Engineer: The target is histone H1 from Agaricomycetidae, a protein that binds the linker DNA between nucleosomes. The sequence may cover only one domain.
Target sequence: MTAPKKNSATTSKAKTTSGKSHAASHPSWIDMIKECIASHPDDARTGVSRPAIKKFVESKYKIDVNASTNSQLNRAITSGSEKKIFVLPKGPSGKVKLAPKVSHDAAKEVSR
The binder is a nanobody, numbered here sequentially along the chain.
Starting nanobody: QVQLVESGGGLVQPGGSLRLSCAASGFTGPLLSMGWYRQAPGKQRELVARFNFIGETKYADSVKGRFTISGDNAKNTVYLQMNSLKPEDTAVYYCNAVFWVPSPDRDYEQYWGQGTQVTVSS

This is the structural model for those sequences.
Amino acid sequence: MTAPKKNSATTSKAKTTSGKSHAASHPSWIDMIKECIASHPDDARTGVSRPAIKKFVESKYKIDVNASTNSQLNRAITSGSEKKIFVLPKGPSGKVKLAPKVSHDAAKEVSR
Amino acid sequence: QVQLVESGGGLVQPGGSLRLSCAASGFTGPLLSMGWYRQAPGKQRELVARFNFIGETKYADSVKGRFTISGDNAKNTVYLQMNSLKPEDTAVYYCNAVFWVPSPDRDYEQYWGQGTQVTVSS
């Protein structure tokens, strides 16, 4: 009885797990970006710049701006755009605005 | 629930001064930004000045150097000091505030005051 052979190449599941436990000292990045945009209502049409968002979170939430936080900001903008929370009218590197609430046709006139 | 109470409007001669105030109350979330807008007869409502939580201010070009917006965060109050008033400053001045108001449809709400009349006339 010799040792079993197990050289099977397996695609083990690589799961990002629900086992993350962390206490945040600030809101989610998506929520902080929303707050920044709402604080600039006169920029609602064109959006706010990423430097403005960084300044906002640094000033209000004391978050240091570095490569790690830049990555978190960019992921949140991308994720928020995919979830239709944000719109980037000038593309992925451009300004960020809040998406319209549900784009329903409630303003549609009566039709026959 | 949210109330914006404006005061300080009135009649003043050209070159005079007025100070508007707007106190916000009845909100359940943080106040994000406050500002003043004005609407003259036959014109669109326009921004005059805005103040936000990180201390940024913005002014319409027509009032820069003459008007100053300031705030008292402890009282949730914003002020507009209006100096060197001109007849073209005659308008109804409206306070605007933006609050965090959690709801199914949105996280932020804007509220408007009733307006206060400013008349600049000899």
Where does it sit?

Analyst: On a patch built from two target helices and nearby loops. One helix offers Asp31, Lys34, Glu35, Ala38 and Ser39; the other offers Lys55, Phe56, Ser59 and Lys60. The loops add His40, Pro41, Asp42, Asp43, Leu98, Lys101 and His104. So there are greasy spots ringed by charges of both signs. Structures and binding effects alike are computed estimates, not yet tested in any experiment.

Engineer: What does the starting nanobody do there?

Analyst: In CDR2, binder Ile54 lies against target Phe56 and Ser59, Glu56 hydrogen-bonds to His40, and Arg50 pairs with Asp42. In CDR3, Val98 covers Ala38 and Pro41, Tyr108 covers Ala38, and Asp107 pairs with Lys34. Leu32 in CDR1 touches Glu35. This is the first parent.

Engineer: Take Ile54→Met/Val98→Leu/Gln110→Leu, one mutation in CDR2 and two in CDR3.

Analyst: Predicted binding is reduced, so the parent stays. Ile54 and Val98 both have greasy contacts to lose, while Gln110 only grazes Pro41. The model finds no pose it trusts for the variant, so there are no new contacts to compare. Perhaps the longer, more flexible side chains fill these spots less well.

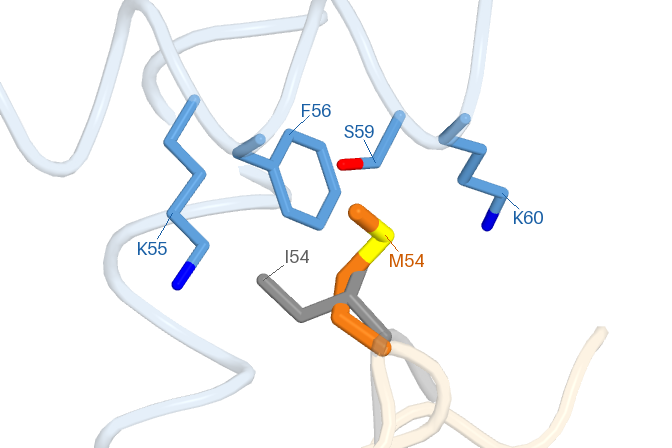
Ile54→Met laid onto the earlier design's pose, with the old side chain gray, the new one orange and target Lys55, Phe56, Ser59 and Lys60 blue. The close-ups each come from a single predicted structure, whose polar contacts are dashed; the description keeps to bonds found in a majority of the models.

Engineer: Next, on the same parent, Glu56→Leu/Tyr108→Asn.

Analyst: The pair is disfavored by the calculation, and the parent is kept. Glu56 had hydrogen-bonded to target His40, and Tyr108 had lain on Ala38. Again the predicted pose is unreliable. A likely reason is that leucine cannot make that hydrogen bond and asparagine has no aromatic ring, but the two changes are not separated.

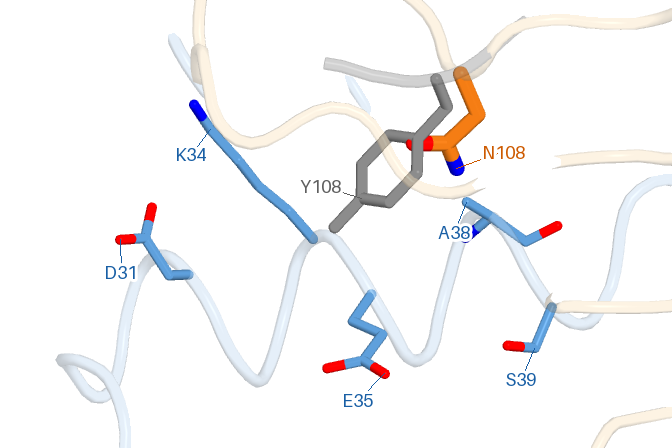
Tyr108→Asn laid onto the earlier design's pose, beside target Asp31, Lys34, Glu35, Ala38 and Ser39.

Engineer: And Phe53→Val/Ile54→Val/Asp105→Asn, with two neighbors in CDR2 and one residue in CDR3?

Analyst: Predicted affinity rises by a large margin, and this design becomes the parent. Val53 now rests on target Phe56 and Lys60, where Phe53 only grazed Lys60. Val54 keeps Phe56 and Ser59 and adds Lys60, and the unchanged Asn52 gains Ser39. Residue 105 makes only glancing contact before and after. The smaller side chains may let this loop sit closer, though no single mutation can claim the gain.

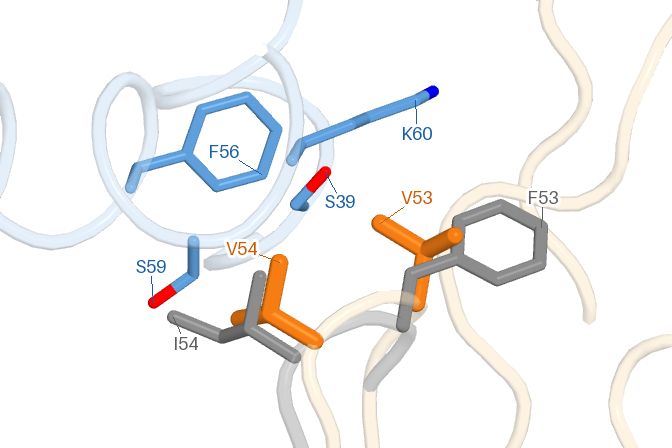
Phe53→Val and Ile54→Val, with target Ser39, Phe56, Ser59 and Lys60.

Engineer: On that new parent, Val54→Tyr/Asp107→Tyr.

Analyst: This is predicted to be harmful, and strongly so; the parent stays. Val54 had covered Phe56, Ser59 and Lys60, and Asp107 had lain against target Lys101. The variant has no dependable pose. Tyrosine is probably too bulky for the place valine fills, and the second mutation also removes a negative charge near a lysine.

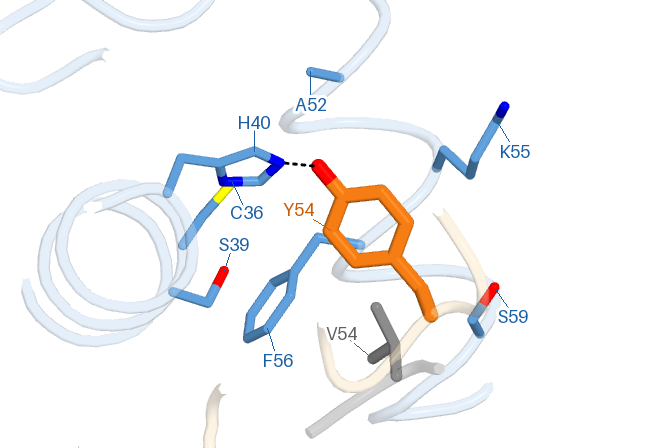
Val54→Tyr, with target Cys36, Ser39, His40, Ala52, Lys55, Phe56 and Ser59.

Engineer: What about Leu32→Arg/Asn52→Asp/Val98→Leu, spread over all three CDRs?

Analyst: Predicted affinity falls steeply, and the parent is unchanged. Leu32 had touched Glu35, Ala38 and Ser39; the side chain of Asn52 had hydrogen-bonded to the backbone of Ser39 and to His40; Val98 had covered Ala38 and Pro41. None of this can be traced in the variant, whose pose is not trustworthy. Putting charge where a greasy and a neutral polar side chain sat is a plausible cause.

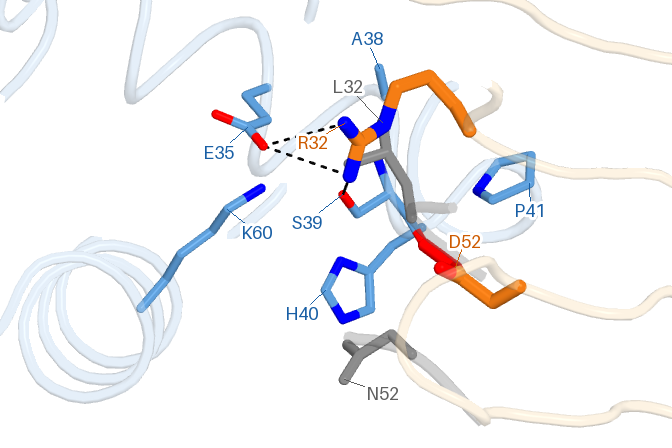
Leu32→Arg and Asn52→Asp, with target Glu35, Ala38, Ser39, His40, Pro41 and Lys60.

Engineer: Then Arg50→Thr/Val54→Thr, both in CDR2.

Analyst: Strongly disfavored by the calculation, so the parent holds. Here the contacts can be followed. Arg50 had lain on Pro41 and paired with Asp42; Thr50 only grazes Asp42. Thr54 keeps Phe56 and Ser59 but loses Lys60. Binder Lys58 picks up a salt bridge to Asp42, while Tyr37 drops its hydrogen bond there. Threonine is short and uncharged, which likely costs most at position 50, though the pair is not separated.

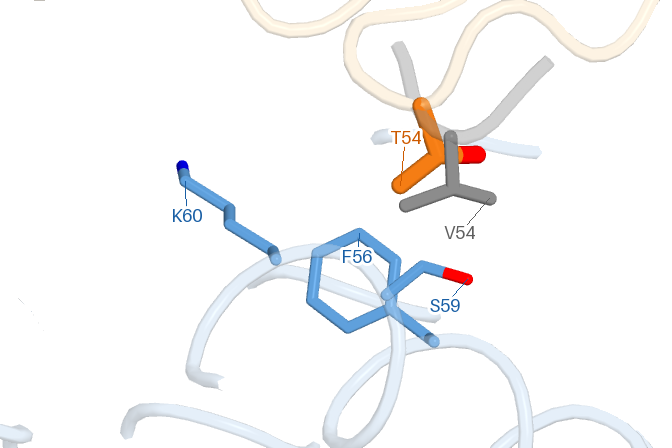
Val54→Thr, with target Phe56, Ser59 and Lys60.

Engineer: Now Val54→Arg/Glu56→Asp.

Analyst: Predicted binding is much reduced, and the parent remains. Val54 had its greasy contact with Phe56, and Glu56 its hydrogen bond to His40. With no credible pose for the variant, the inference rests on chemistry: arginine brings charge to a greasy spot, and aspartate keeps the acid but is shorter.

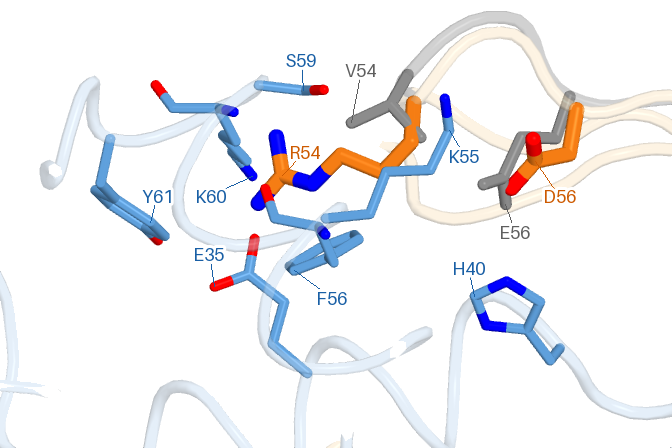
Val54→Arg and Glu56→Asp laid onto the earlier design's pose, near target Glu35, His40, Lys55, Phe56, Ser59, Lys60 and Tyr61.

Engineer: And Val54→Ile/Lys58→Arg?

Analyst: Predicted affinity increases clearly, and the result is the new parent. Ile54 keeps all of valine's contacts and adds target Lys55. Arg58 holds the salt bridge to Asp43 that Lys58 had. Nearby, Glu56 gains a salt bridge to Lys55, and Asp107 again touches Lys34. Isoleucine's extra bulk probably helps it cover more of the helix, but arginine's share is unknown.

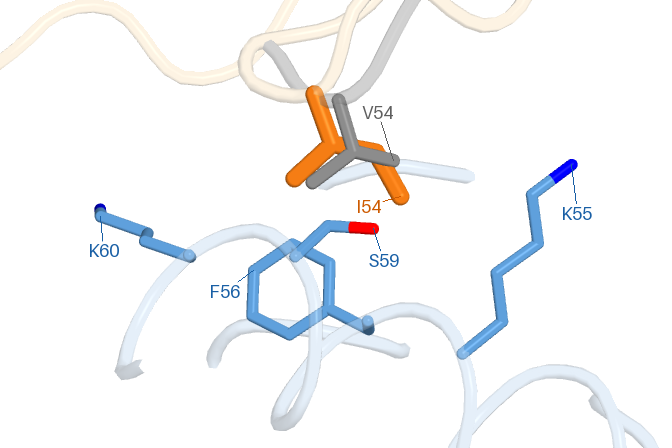
Val54→Ile, with target Lys55, Phe56, Ser59 and Lys60.

Engineer: Against this parent, Ile54→Val/Glu56→Thr.

Analyst: Predicted to be harmful, by a wide margin; the parent stays. Val54 gives up Lys55 but keeps Phe56, Ser59 and Lys60. Thr56 has no lasting contact, whereas Glu56 had bonded to His40 and paired with Lys55. Val53 also loses Lys60. The missing negative charge beside Lys55 is a reasonable suspect, with valine's smaller size possibly contributing.

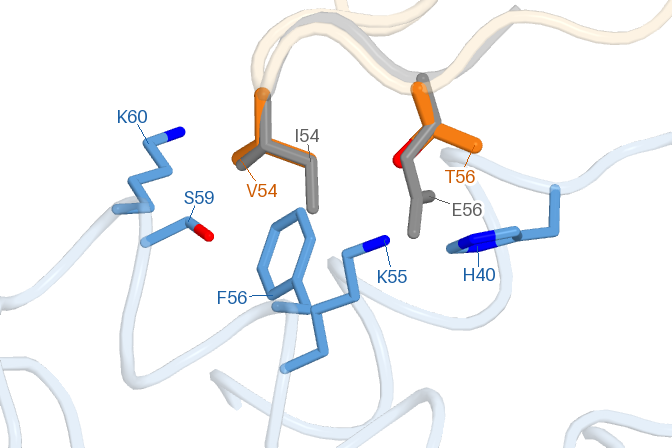
Ile54→Val and Glu56→Thr, with target His40, Lys55, Phe56, Ser59 and Lys60.

Engineer: Pro30→Tyr/Ser33→Asp/Pro102→Lys, two in CDR1 and one in CDR3?

Analyst: Predicted affinity drops heavily, and the parent is kept. The old contacts do not explain it: neither proline had a steady one, and Ser33 merely grazed Ser39 and Pro41. The variant's pose is too uncertain to show what went wrong.

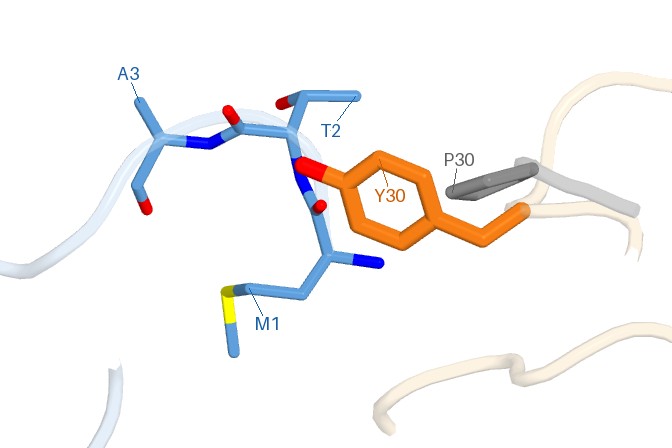
Pro30→Tyr laid onto the earlier design's pose, near target Met1, Thr2 and Ala3.

Engineer: Glu56→Ile/Arg58→Lys, then.

Analyst: The calculation disfavors it strongly, so the parent stands. Lys58 still pairs with Asp43, and Ile56 still touches Lys55. What disappears is Glu56's salt bridge to Lys55 and its hydrogen bond to His40. That points to the loss of the acid, without proving that the lysine is harmless.

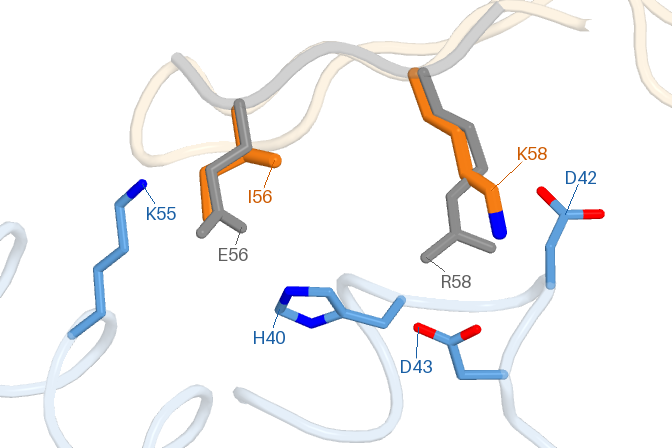
Glu56→Ile and Arg58→Lys, with target His40, Asp42, Asp43 and Lys55.

Engineer: Moving to CDR3, Asn105→Leu/Tyr108→His.

Analyst: Predicted binding is improved, plainly though not hugely, and this design becomes the parent. The contacts do not show why. His108 keeps Ala38 but loses Leu98, Leu105 only grazes Lys34, and binder Leu32 lets go of Glu35. At least histidine, like tyrosine, is aromatic, which may be why Ala38 stays covered.

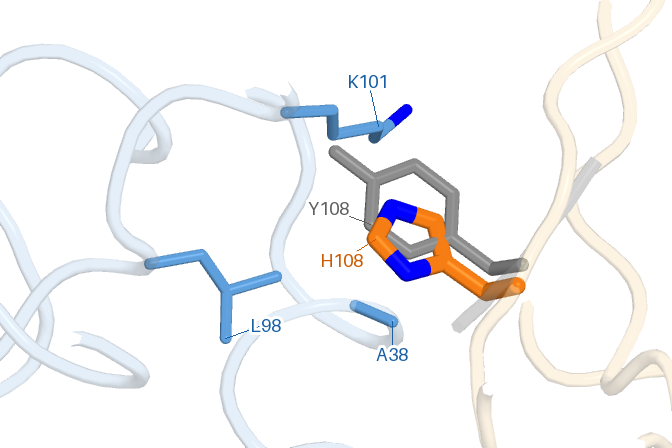
Tyr108→His, with target Ala38, Leu98 and Lys101.

Engineer: On the updated parent, Glu56→Leu/Arg58→Gln.

Analyst: Predicted affinity falls far below the parent's, which is retained. Glu56 had held His40 and Lys55, and Arg58 had paired with Asp43. No reliable pose emerges. Both mutations remove a charge that faced an opposite one, the likeliest reason for the loss.

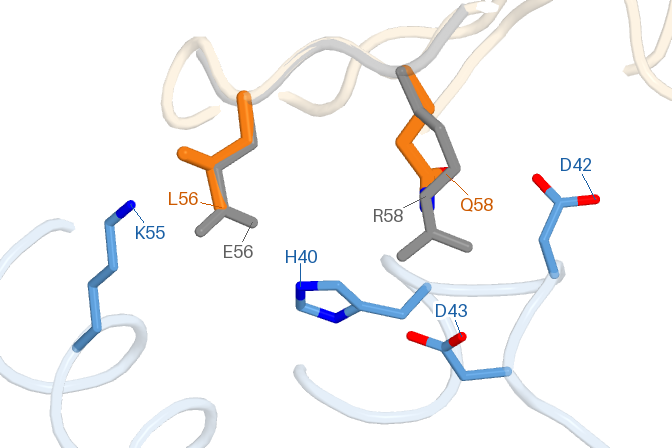
Glu56→Leu and Arg58→Gln laid onto the earlier design's pose, with target His40, Asp42, Asp43 and Lys55.

Engineer: Asn52→Leu/Arg106→Glu/Asp107→Ser?

Analyst: Much worse by prediction, with the parent unchanged. Asn52's side chain had bonded to the backbone of Ser39. Arg106 had paired with Asp31, while its own backbone bonded to Lys34. Asp107 only grazed its neighbors. The variant's placement is not trusted, but Glu106 would set a negative charge near Asp31, where repulsion is likely.

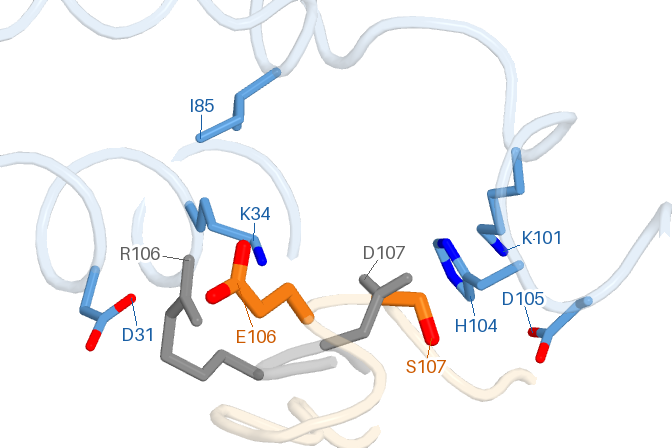
Arg106→Glu and Asp107→Ser laid onto the earlier design's pose, near target Asp31, Lys34, Ile85, Lys101, His104 and Asp105.

Engineer: Pro102→Gly/Leu105→Asp, also in CDR3.

Analyst: Predicted binding is essentially unchanged, so the parent is not replaced. Residue 102 has no steady contact either way. Asp105 gains a salt bridge to target Lys108, where Leu105 had only grazed Lys34. That new pairing brings no visible benefit, perhaps because something else offsets it.

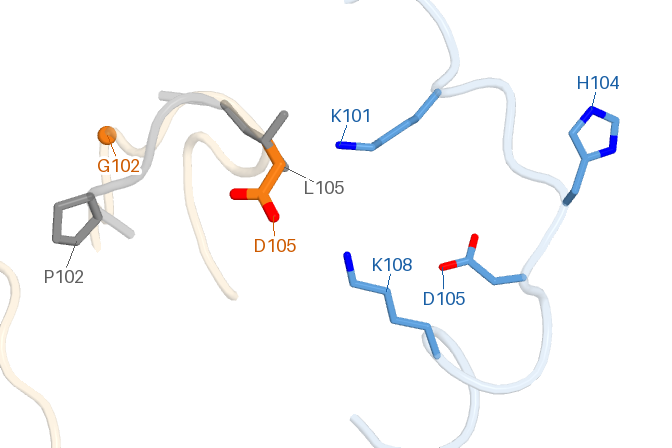
Leu105→Asp and Pro102→Gly, with target Lys101, His104, Asp105 and Lys108.

Engineer: Arg50→Gln/Glu56→Phe/Val98→Thr.

Analyst: Predicted to be severely harmful; the parent stays. Arg50 had lain on Pro41, Glu56 had held His40 and Lys55, and Val98 had covered Ala38 and Pro41. The variant yields no convincing pose. Phenylalanine cannot pair with Lys55, a probable part of the loss, but three mutations are mixed here.

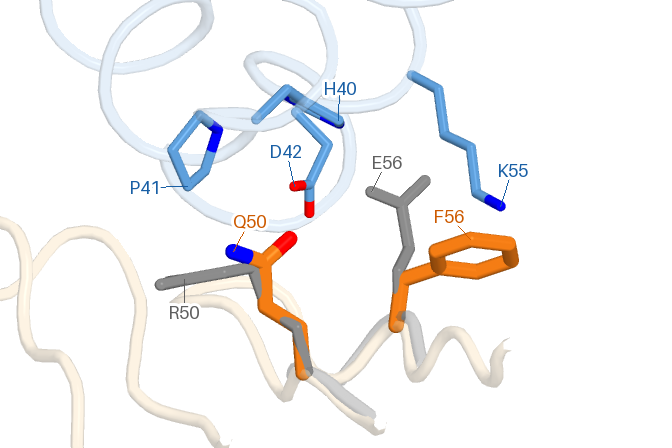
Glu56→Phe and Arg50→Gln laid onto the earlier design's pose, with target His40, Pro41, Asp42 and Lys55.

Engineer: Arg50→Leu/Glu56→Arg/Leu105→Ile?

Analyst: Predicted affinity decreases greatly, and the parent is kept. The same contacts of Arg50 and Glu56 are at stake, while Leu105 had little to lose. The pose cannot be relied on. Arg56 would face Lys55 with like charge, so repulsion is a fair guess.

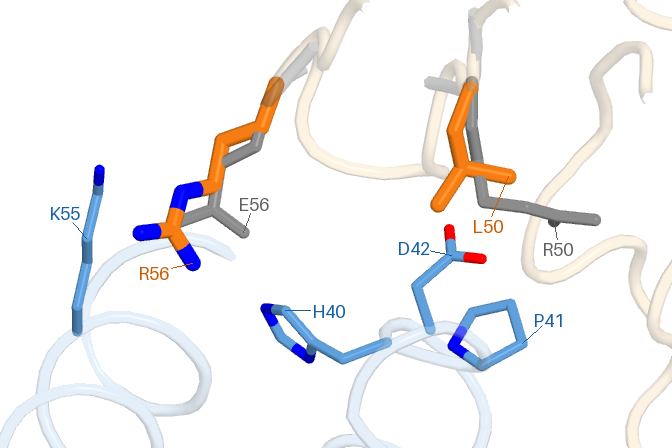
Glu56→Arg and Arg50→Leu laid onto the earlier design's pose, with target His40, Pro41, Asp42 and Lys55.

Engineer: Ser33→Arg/Arg106→Trp, in CDR1 and CDR3.

Analyst: Strongly disfavored by the calculation, leaving the parent in place. Ser33 had rested on Ser39, and Arg106 had paired with Asp31. The model offers no sound pose. Tryptophan lacks the charge to pair with Asp31, and arginine is far larger than serine; either could account for the loss.

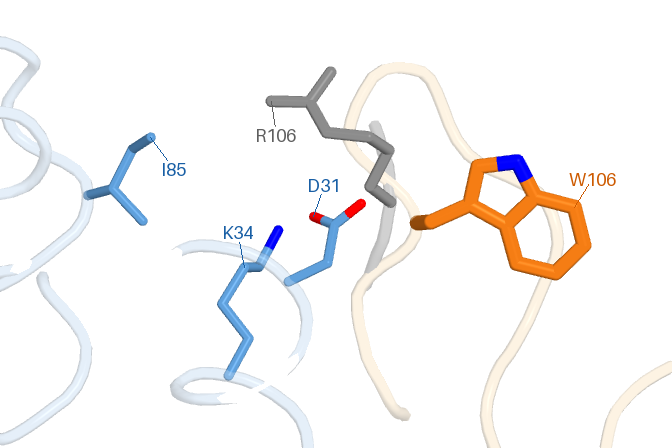
Arg106→Trp laid onto the earlier design's pose, with target Asp31, Lys34 and Ile85.

Engineer: Which design comes out best overall?

Analyst: The parent carrying Leu105 and His108. Against the start it differs by Phe53→Val/Lys58→Arg/Asp105→Leu/Tyr108→His, with position 54 back at isoleucine after passing through valine. Its predicted affinity is far above the starting design's, and its modeled interface is confident.
Final nanobody: QVQLVESGGGLVQPGGSLRLSCAASGFTGPLLSMGWYRQAPGKQRELVARFNVIGETRYADSVKGRFTISGDNAKNTVYLQMNSLKPEDTAVYYCNAVFWVPSPLRDHEQYWGQGTQVTVSS

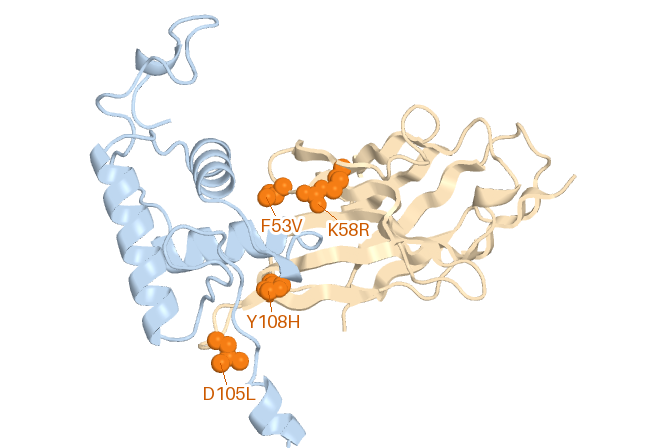
The whole final complex, target pale blue and binder pale orange, with the side chains that differ from the start as orange spheres.

Engineer: So what does this target want from a binder?

Analyst: The predictions favor a compact greasy center in CDR2. Position 54 wants isoleucine, or valine as a second choice, over Phe56 and Ser59; designs with methionine, threonine, tyrosine or arginine there all fare worse. Valine at 53 sits well beside it.

Around that center, charges should be matched. Glutamate at 56 serves His40 and Lys55, and every replacement tried, even aspartate, comes in a losing design. Arginine at 50 lies on Pro41 near Asp42, and no substitute tried there does well. A positive residue at 58 reaches Asp43, and arginine at 106 reaches Asp31.

Elsewhere, the predictions favor keeping Leu32, Ser33 and Asn52 around Ser39, and a compact valine at 98 over Ala38 and Pro41. An aromatic at 108 suits Ala38, with histidine in the best design. Position 105 looks tolerant, since leucine and aspartate score alike, the latter tested with glycine at 102.

What to avoid is bulk or charge at 54, and lost or reversed charge at 56 and 106. Since all these mutations came in groups, each lesson about a single position is a lead, not a proof.